The starting design is a nanobody modelled against a TIGR03067 domain-containing protein from Opitutaceae. All structures and binding effects described here are predicted by computation, not measured. Residues are numbered sequentially along each chain, not by an antibody scheme.

Target: MTESVSIEGRWQMLRGELAGEAAPELVARQSTIEFLAGRYQAIFGGQVVDRGAFELEGAAESAALTLHGHVGPNAGCTIPCVYQLRGDRLRVCYGLDGVRPTEFSTSTQHRRYLVTYRRLLA

Starting nanobody: QVKLEESGGGSVQAGGSLRLSCAASGHTSSFNDMGWFRQVPGKEREGVARILLRSGRTWYADSVRDRFTISQDNAKNTVYLQMNSLKLEDTAIYYCTLRTKKIGGGLGSTTVWGQGTQVTVSS

Modelled complex:
């Protein structure tokens, strides 16, 4: 495999942060996200709770990810994100207020959700 | 428990105005943002407007920008949606939403939904 740098696949949440507060361990253990064929699904406790389309735009020094929510609490919303892939790890900073993050950190002025995932093999 | 109380819906002629209100009660220190979605039966819900309660920053869907204004009354934990220059396509059920700082499933936030209020725009 000469090209393993792809966001596509299933990802287990390891930790997350919203407005400076860490996600509870029980939430993290039950949370996965899947990216496949232009679609995303956020899964909690074995159930799809948020889904829609995604797009990628690569700049030289940053990678943009944009989600278009179709079902769930983000239905009808566009969520501009930034992401980093490194081996089996994915970091995503979700701009939940519709403003693309400029860094991998949370903010009290902008609703940002910063998550670290590990790729699920299967 | 957090509760949302919506009011202000109804019928109006095209070009008219309505003002929706949504009051939130509960653990106010956990509130992050409030806003409005709308849904035409048989279609997906659409975000309309949102306000970050701490900063006052707002967001609007392109279809309502410059016609709708969201505002807040911090003392009453209430948000308002002033809807001006209403069009037939604005007819929908409007839902107030509140997102808390609590991290839940999905993309990280717990959303509280109001029961919805009908807005009907006629010619």
């Amino acid at each position: 495999m000469t090209e393993s740098v792809s966001i596509e696949g299933r990802w287990q949440m390891l930790r997350g942060e919203l407005a400076g507060e860490a996600a509870p361990e029980l939430v993290a253990r039950q949370s996965t996200i899947e990216f496949l064929a232009g679609r995303y699904q956020a899964i909690f406790g074995g159930q799809v709770v948020d889904r829609g389309a995604f797009e990628l735009e690569g700049a030289a020094e940053s990678a943009a990810l944009t989600l278009h929510g179709h079902v769930g609490p983000n239905a009808g919303c566009t969520i501009p994100c930034v992401y980093q892939l490194r081996g089996d790890r994915l970091r995503v900073c979700y701009g939940l207020d519709g403003v693309r993050p400029t860094e991998f950190s949370t903010s009290t002025q902008h609703r940002r959700y910063l998550v670290t995932y590990r790729r699920l093999l299967a | 428990q957090v509760k949302l109380e919506e009011s202000g819906g109804g019928s109006v002629q095209a070009g008219g105005s309505l003002r929706l209100s949504c009051a939130a009660s509960g653990h106010t220190s956990s509130f992050n943002d409030m806003g409005w979605f709308r849904q035409v039966p048989g279609k997906e819900r659409e975000g309309v407007a949102r306000i970050l309660l701490r900063s006052g920053r707002t967001w609007y869907a392109d279809s309502v920008r410059d016609r709708f204004t969201i505002s807040q009354d911090n003392a009453k934990n209430t948000v308002y949606l002033q809807m001006n220059s209403l069009k037939l396509e604005d007819t929908a059920i409007y839902y107030c939403t509140l997102r808390t700082k609590k991290i839940g499933g999905g993309l990280g936030s717990t959303t509280v939904w109001g029961q919805g209020t009908q807005v009907t725009v006629s010619s």

The nanobody's CDR3 rests I103 against target L18, A22, A23 and Y113, and L107 against target D50 and Y94. Target R111 forms a salt bridge with binder D33, hydrogen bonds to the backbone of binder T100, and lies against binder N32 and R99. Each candidate carries mutations to the nanobody and is compared with the parent, the best design up to that point.

## Candidate 1: R99D, L107Q

With R99D and L107Q in CDR3, predicted affinity is lower. In the parent, R99 hydrogen bonds to the backbone of target L96, close to the like charge of target R111. Aspartate removes that repulsion but has less reach, while glutamine makes position 107 polar. No reliable pose emerges.

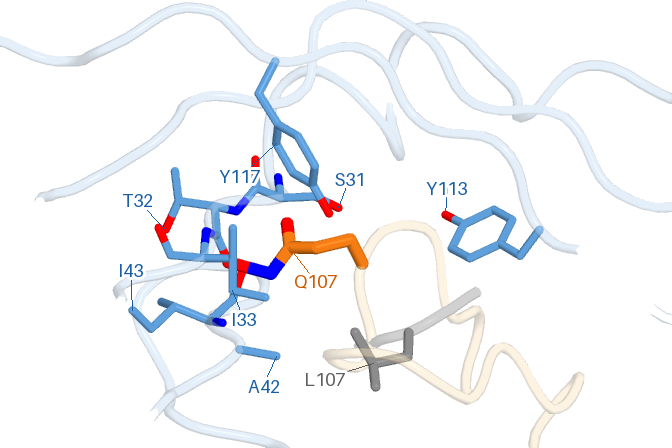
L107Q near target I33, A42 and Y113, with the old side chain gray, the new one orange and target residues blue. These views use one predicted model apiece and draw its polar contacts as dashes; only those that persist from model to model count as bonds in the text.

## Candidate 2: D33N, I103Y

D33N in CDR1 and I103Y in CDR3 give a poorer predicted binder. Asparagine cannot keep the salt bridge to target R111, and tyrosine brings a large ring to the patch around target L18. The binding mode is uncertain, so either could be responsible.

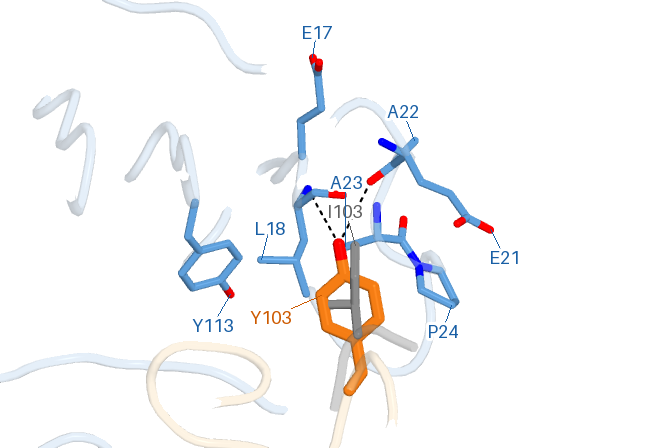
I103Y with target L18, A22, A23 and Y113.

## Candidate 3: N32R, L107G

Predicted affinity is lower for N32R with L107G. The first puts a positive charge where the parent touches target R111, and the second removes the side chain lying against target Y94. Both are plausible costs, though the model finds no dependable placement.

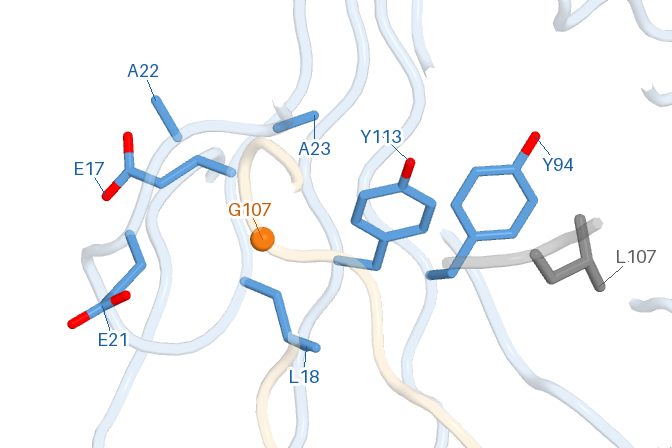
L107G placed on the parent's pose, near target L18, Y94 and Y113.

## Candidate 4: L52N, L107F

Combining L52N in CDR2 with L107F yields a poorer predicted binder, without a well-defined pose. L52 only grazes target Q109, whereas L107 sits against target D50 and Y94, where a rigid ring may fit less well. The starting design remains the parent.

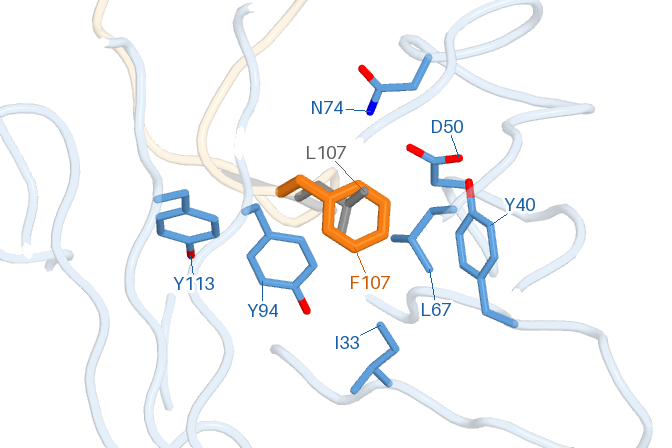
L107F among target Y40, D50 and Y94.

## Candidate 5: I103H, G106A

With I103H and G106A, predicted affinity is much higher. The pose shifts: H103 keeps target L18 and A23 and reaches E21 and P24 in place of A22 and Y113. Where glycine made only glancing contacts, A106 rests on target V49, D50 and P73, and its backbone hydrogen bonds to target N74.

Binder R50 and W59 now meet target C77 and G76, respectively. Target R111 loses its salt bridge with D33 and its contact with R99, and binder R54 brings another positive charge nearby. The gain may reflect the whole rearrangement, and both mutations are carried forward.

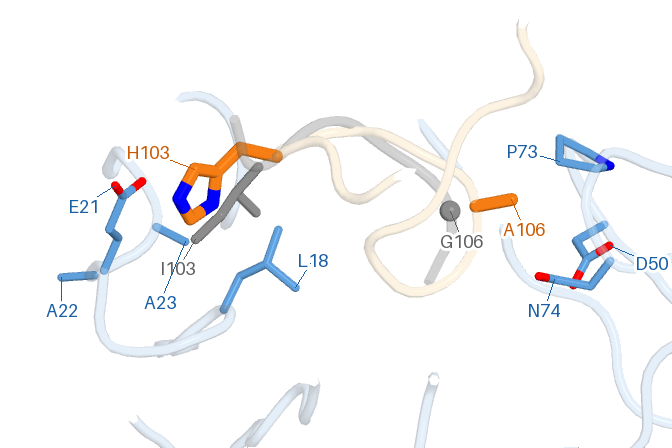
I103H and G106A with target L18, E21, D50, P73 and N74.

## Candidate 6: R50I, T110W

R50I in CDR2 and T110W in CDR3 make a much poorer predicted binder. The parent's R50 hydrogen bonds to the backbone of target A75 and lies on C77, while T110 just brushes target P73. Isoleucine lacks arginine's polar tip and tryptophan adds bulk, but no trustworthy pose is available to separate their effects.

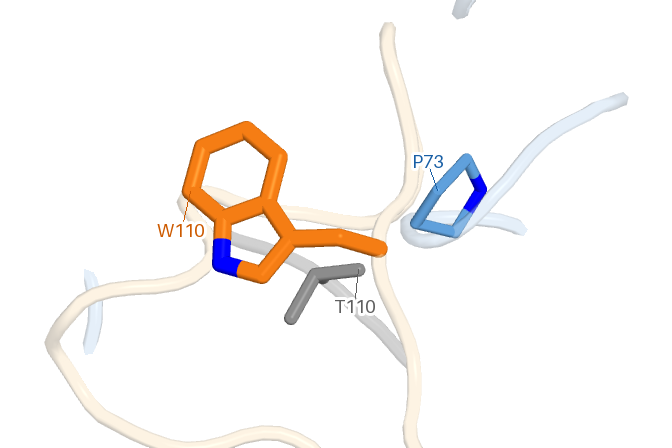
T110W placed on the parent's pose beside target P73.

## Candidate 7: N32L, K101L

Predicted affinity is higher with N32L and K101L. L32 settles against target L96 and R111, which asparagine scarcely touched, and L101 keeps the lysine's contact with target L18. Leucine plausibly suits these nonpolar surfaces, including the arginine's hydrocarbon stem.

Hydrogen bonds also appear from binder R54 to the backbone of target Q109, from H103 to target E21, and from S109 to target N74, although W59 leaves target G76. This candidate becomes the parent.

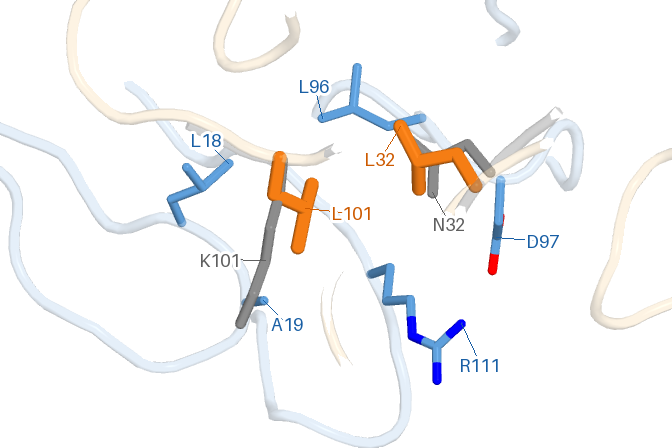
K101L and N32L with target L18, L96 and R111.

## Candidate 8: H103P, A106G

H103P with the reversion A106G is a poorer predicted binder. Proline keeps only target L18, giving up A23, P24 and the hydrogen bond to E21. Glycine retains the backbone bond to target N74 but loses contact with V49, D50 and P73. Binder L107 picks up target D50, apparently too little to compensate.

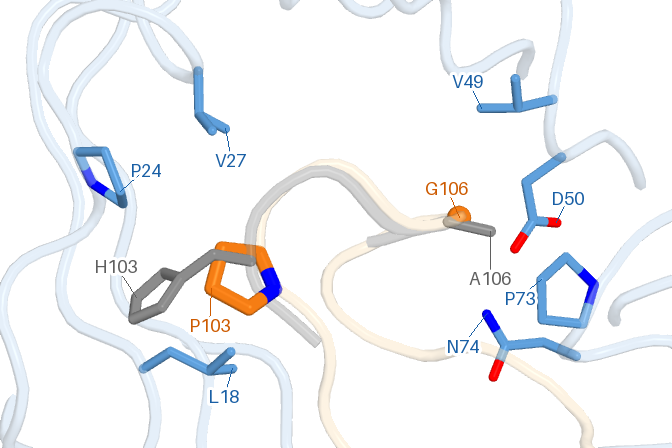
H103P and A106G with target L18, P24, D50, P73 and N74.

## Candidate 9: H103V, S109E

For H103V with S109E, predicted affinity is much lower. Valine cannot reproduce histidine's hydrogen bond to target E21, and glutamate replaces the small serine bonded to target N74 with a longer, charged group. The complex is too uncertain to show which matters more.

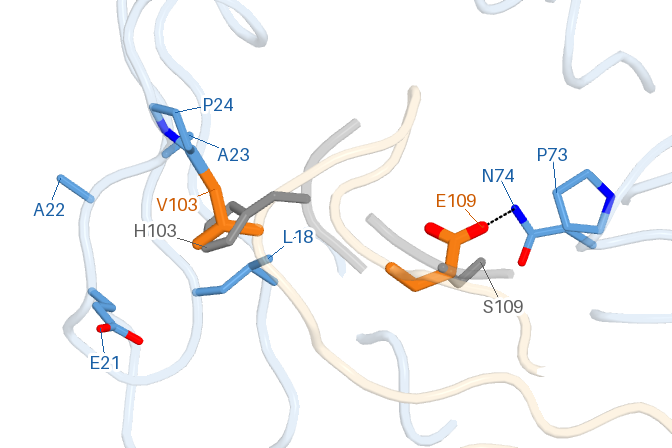
H103V and S109E with target L18, E21, P73 and N74.

## Candidate 10: L32E, G104P

L32E and G104P produce a much poorer predicted binder, with no convincing pose. Glutamate could pair with target R111, but it also puts a charge where leucine covered target L96. G104 only skims target V27 and F44, so proline may act by restricting the loop's backbone.

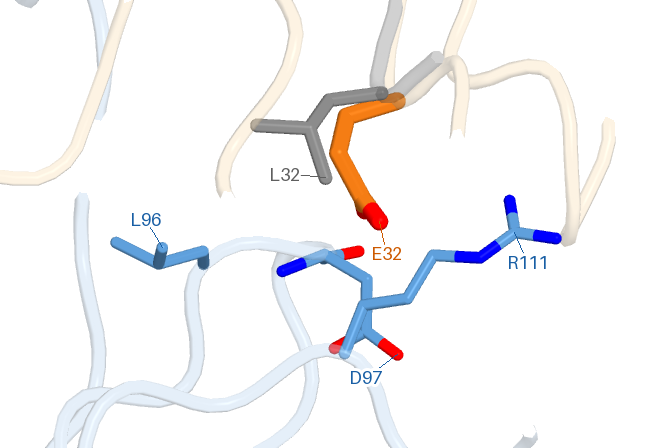
L32E placed on the parent's pose, with target L96, D97 and R111.

## Candidate 11: R99Y, T111S

With R99Y and T111S in CDR3, predicted affinity is much lower. The parent's R99 hydrogen bonds to target N74 and the L96 backbone while lying on C77, a network tyrosine is unlikely to match. Serine lacks the methyl of binder T111, a residue that touches target P73 and bonds to its backbone. The new contacts remain unresolved.

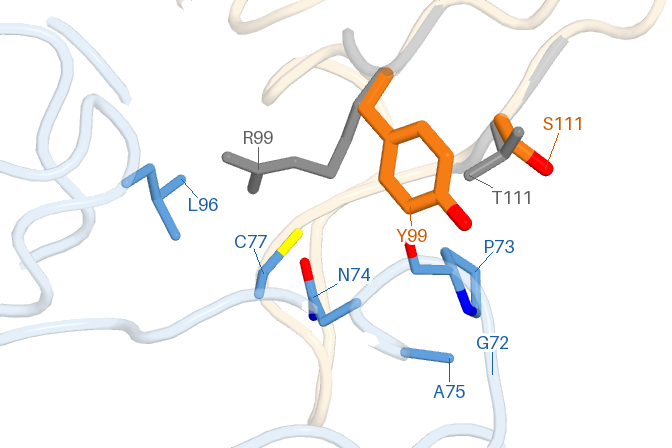
R99Y and T111S placed on the parent's pose, with target P73, N74, C77 and L96.

## Candidate 12: R54H, H103R

The pair R54H and H103R is a poorer predicted binder. H54 trades the bond to the target Q109 backbone for a bond and contact with target R111, easing the charge repulsion, and L101 also reaches that arginine. R103 forms a salt bridge with target E21 and keeps P24, but leaves L18 and A23. Better charge pairing appears not to repay the lost contacts.

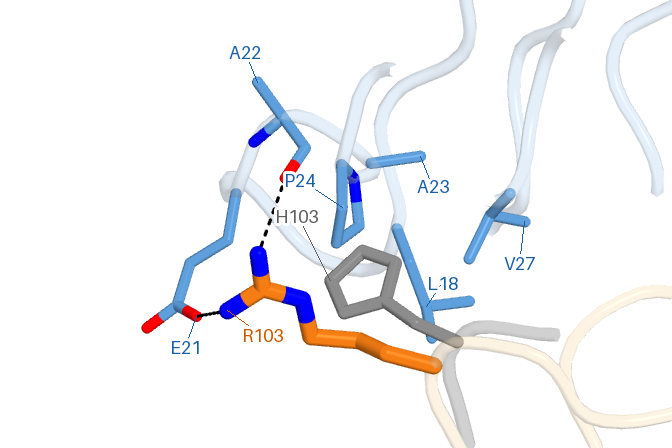
H103R with target L18, E21, A23 and P24.

## Candidate 13: L32F, R54A

Predicted affinity is much lower with L32F and R54A. F32 touches target R111 but no longer L96, and A54 has no lasting target contact, forfeiting the Q109 backbone bond. H103 also loses its bond to target E21. These losses seem to outweigh new contacts of binder F37, W59 and L101 with target A75, G76 and R111, respectively.

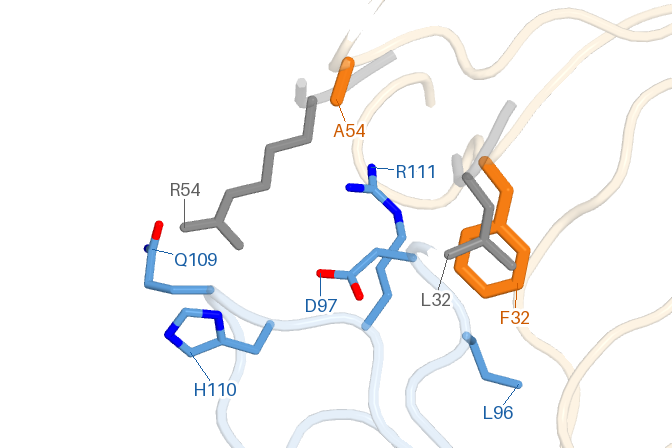
L32F and R54A with target L96, Q109 and R111.

## Candidate 14: L32V, L101F

L32V with L101F is a much poorer predicted binder. The shorter valine only brushes target L96 and D97, while F101 extends from target L18 to A19, L96 and R111. The ring may occupy space that L32 served better, and the bond between H103 and target E21 disappears.

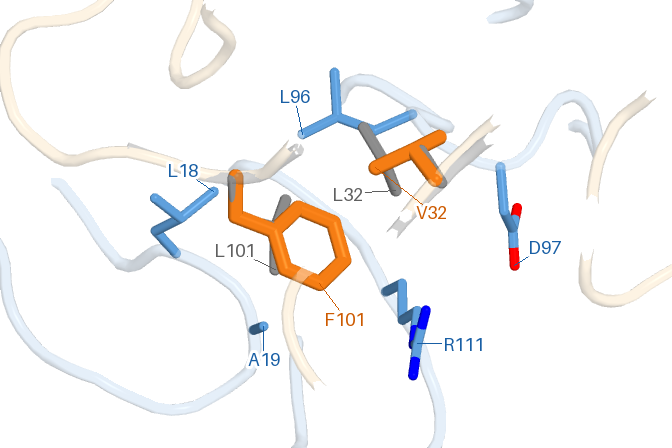
L101F and L32V with target L18, A19, L96 and R111.

## Candidate 15: K102Y, T111A

With K102Y and T111A, predicted affinity is higher. Y102, like the lysine, makes only marginal contact with target L18. A111 stays against target P73 but loses threonine's bond to its backbone. Binder F37 gains target A75, while L32 loses target R111 and A106 loses target V49. These contacts do not explain the gain, but both mutations are carried forward.

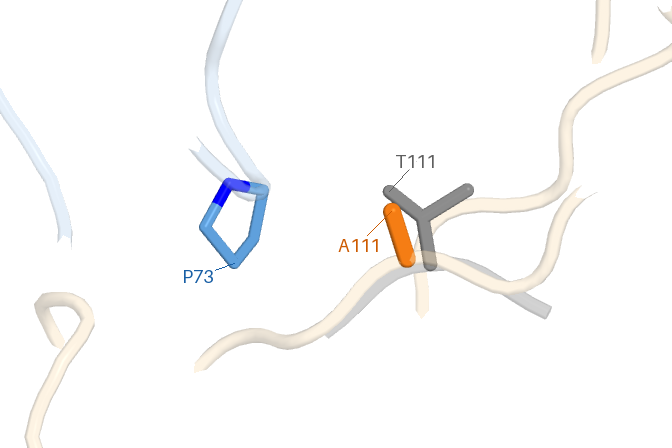
T111A beside target P73.

## Candidate 16: R57M, A106W

R57M in CDR2 and A106W give a much poorer predicted binder. Methionine loses arginine's hydrogen bond to the backbone of target G98. W106 adds target A42, F44 and V49 to D50 and P73, but gives up the backbone bond to N74. Its bulk may displace the loop, since H103 leaves target A23 and P24, and L107 leaves target Y40.

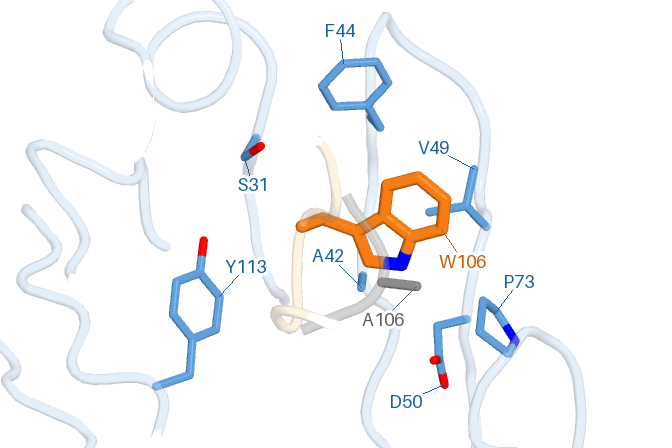
A106W among target A42, F44, V49, D50 and P73.

## Candidate 17: D33A, T100L

For D33A with T100L, predicted affinity is much lower, and no credible pose is found. In the parent, D33 merely grazes target C77 and T100 has no persistent target contact. Direct contacts therefore offer little explanation, though these residues may support the loops' shapes.

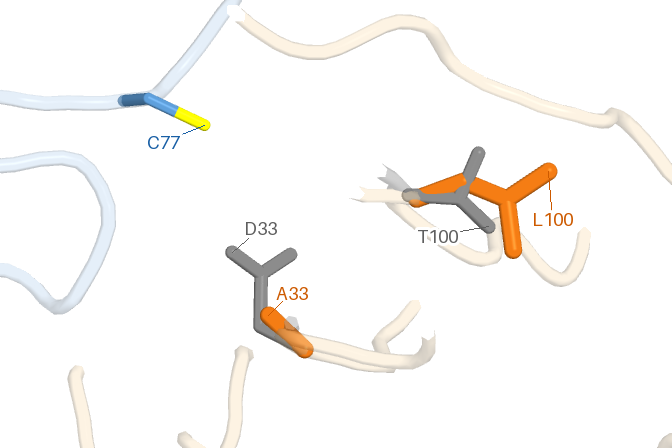
D33A and T100L placed on the parent's pose, with target C77.

## What the target favors

Candidate 15 is the best design overall, carrying N32L, K101L, K102Y, I103H, G106A and T111A. Its predicted affinity is much higher than the starting design's, and its interface is modelled with confidence.

Final nanobody: QVKLEESGGGSVQAGGSLRLSCAASGHTSSFLDMGWFRQVPGKEREGVARILLRSGRTWYADSVRDRFTISQDNAKNTVYLQMNSLKLEDTAIYYCTLRTLYHGGALGSTAVWGQGTQVTVSS

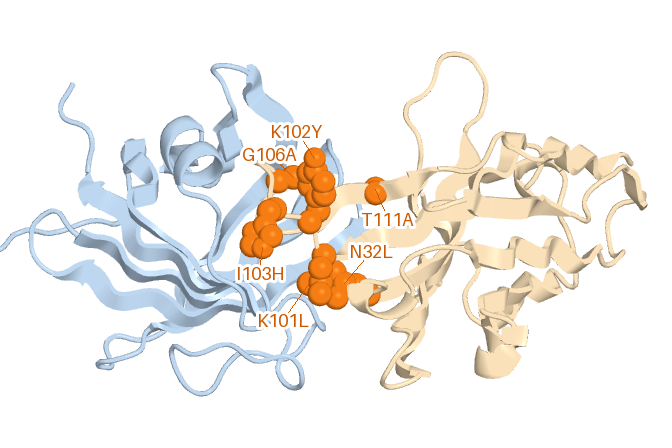
The final complex, with the target pale blue, the nanobody pale orange and side chains that differ from the start as orange spheres.

Because mutations come in pairs, preferences at single positions are inferences. The predictions favor medium-sized nonpolar side chains at binder L32, L101 and L107, covering target L96, L18 and the Y40/A42/Y94 patch, respectively. Histidine suits position 103, where it combines packing around target L18 with a hydrogen bond to E21. Alanine suits positions 106 and 111, both against target P73.

The polar contacts center on target N74, bonded by binder R99, S109 and the A106 backbone. Binder R50, R54, R57 and R99 need long hydrogen-bond donors, apparently to reach the target backbone at G76, T108/Q109, G98 and L96, respectively. Target R111 is held by the backbones of binder S29 and F31, without a salt bridge.

The predictions disfavor replacing those arginines, placing larger rings at binder positions 32, 101 or 106, and sacrificing packing for charge pairing. Even residues with little target contact, such as binder D33, T100 and G104, warrant caution.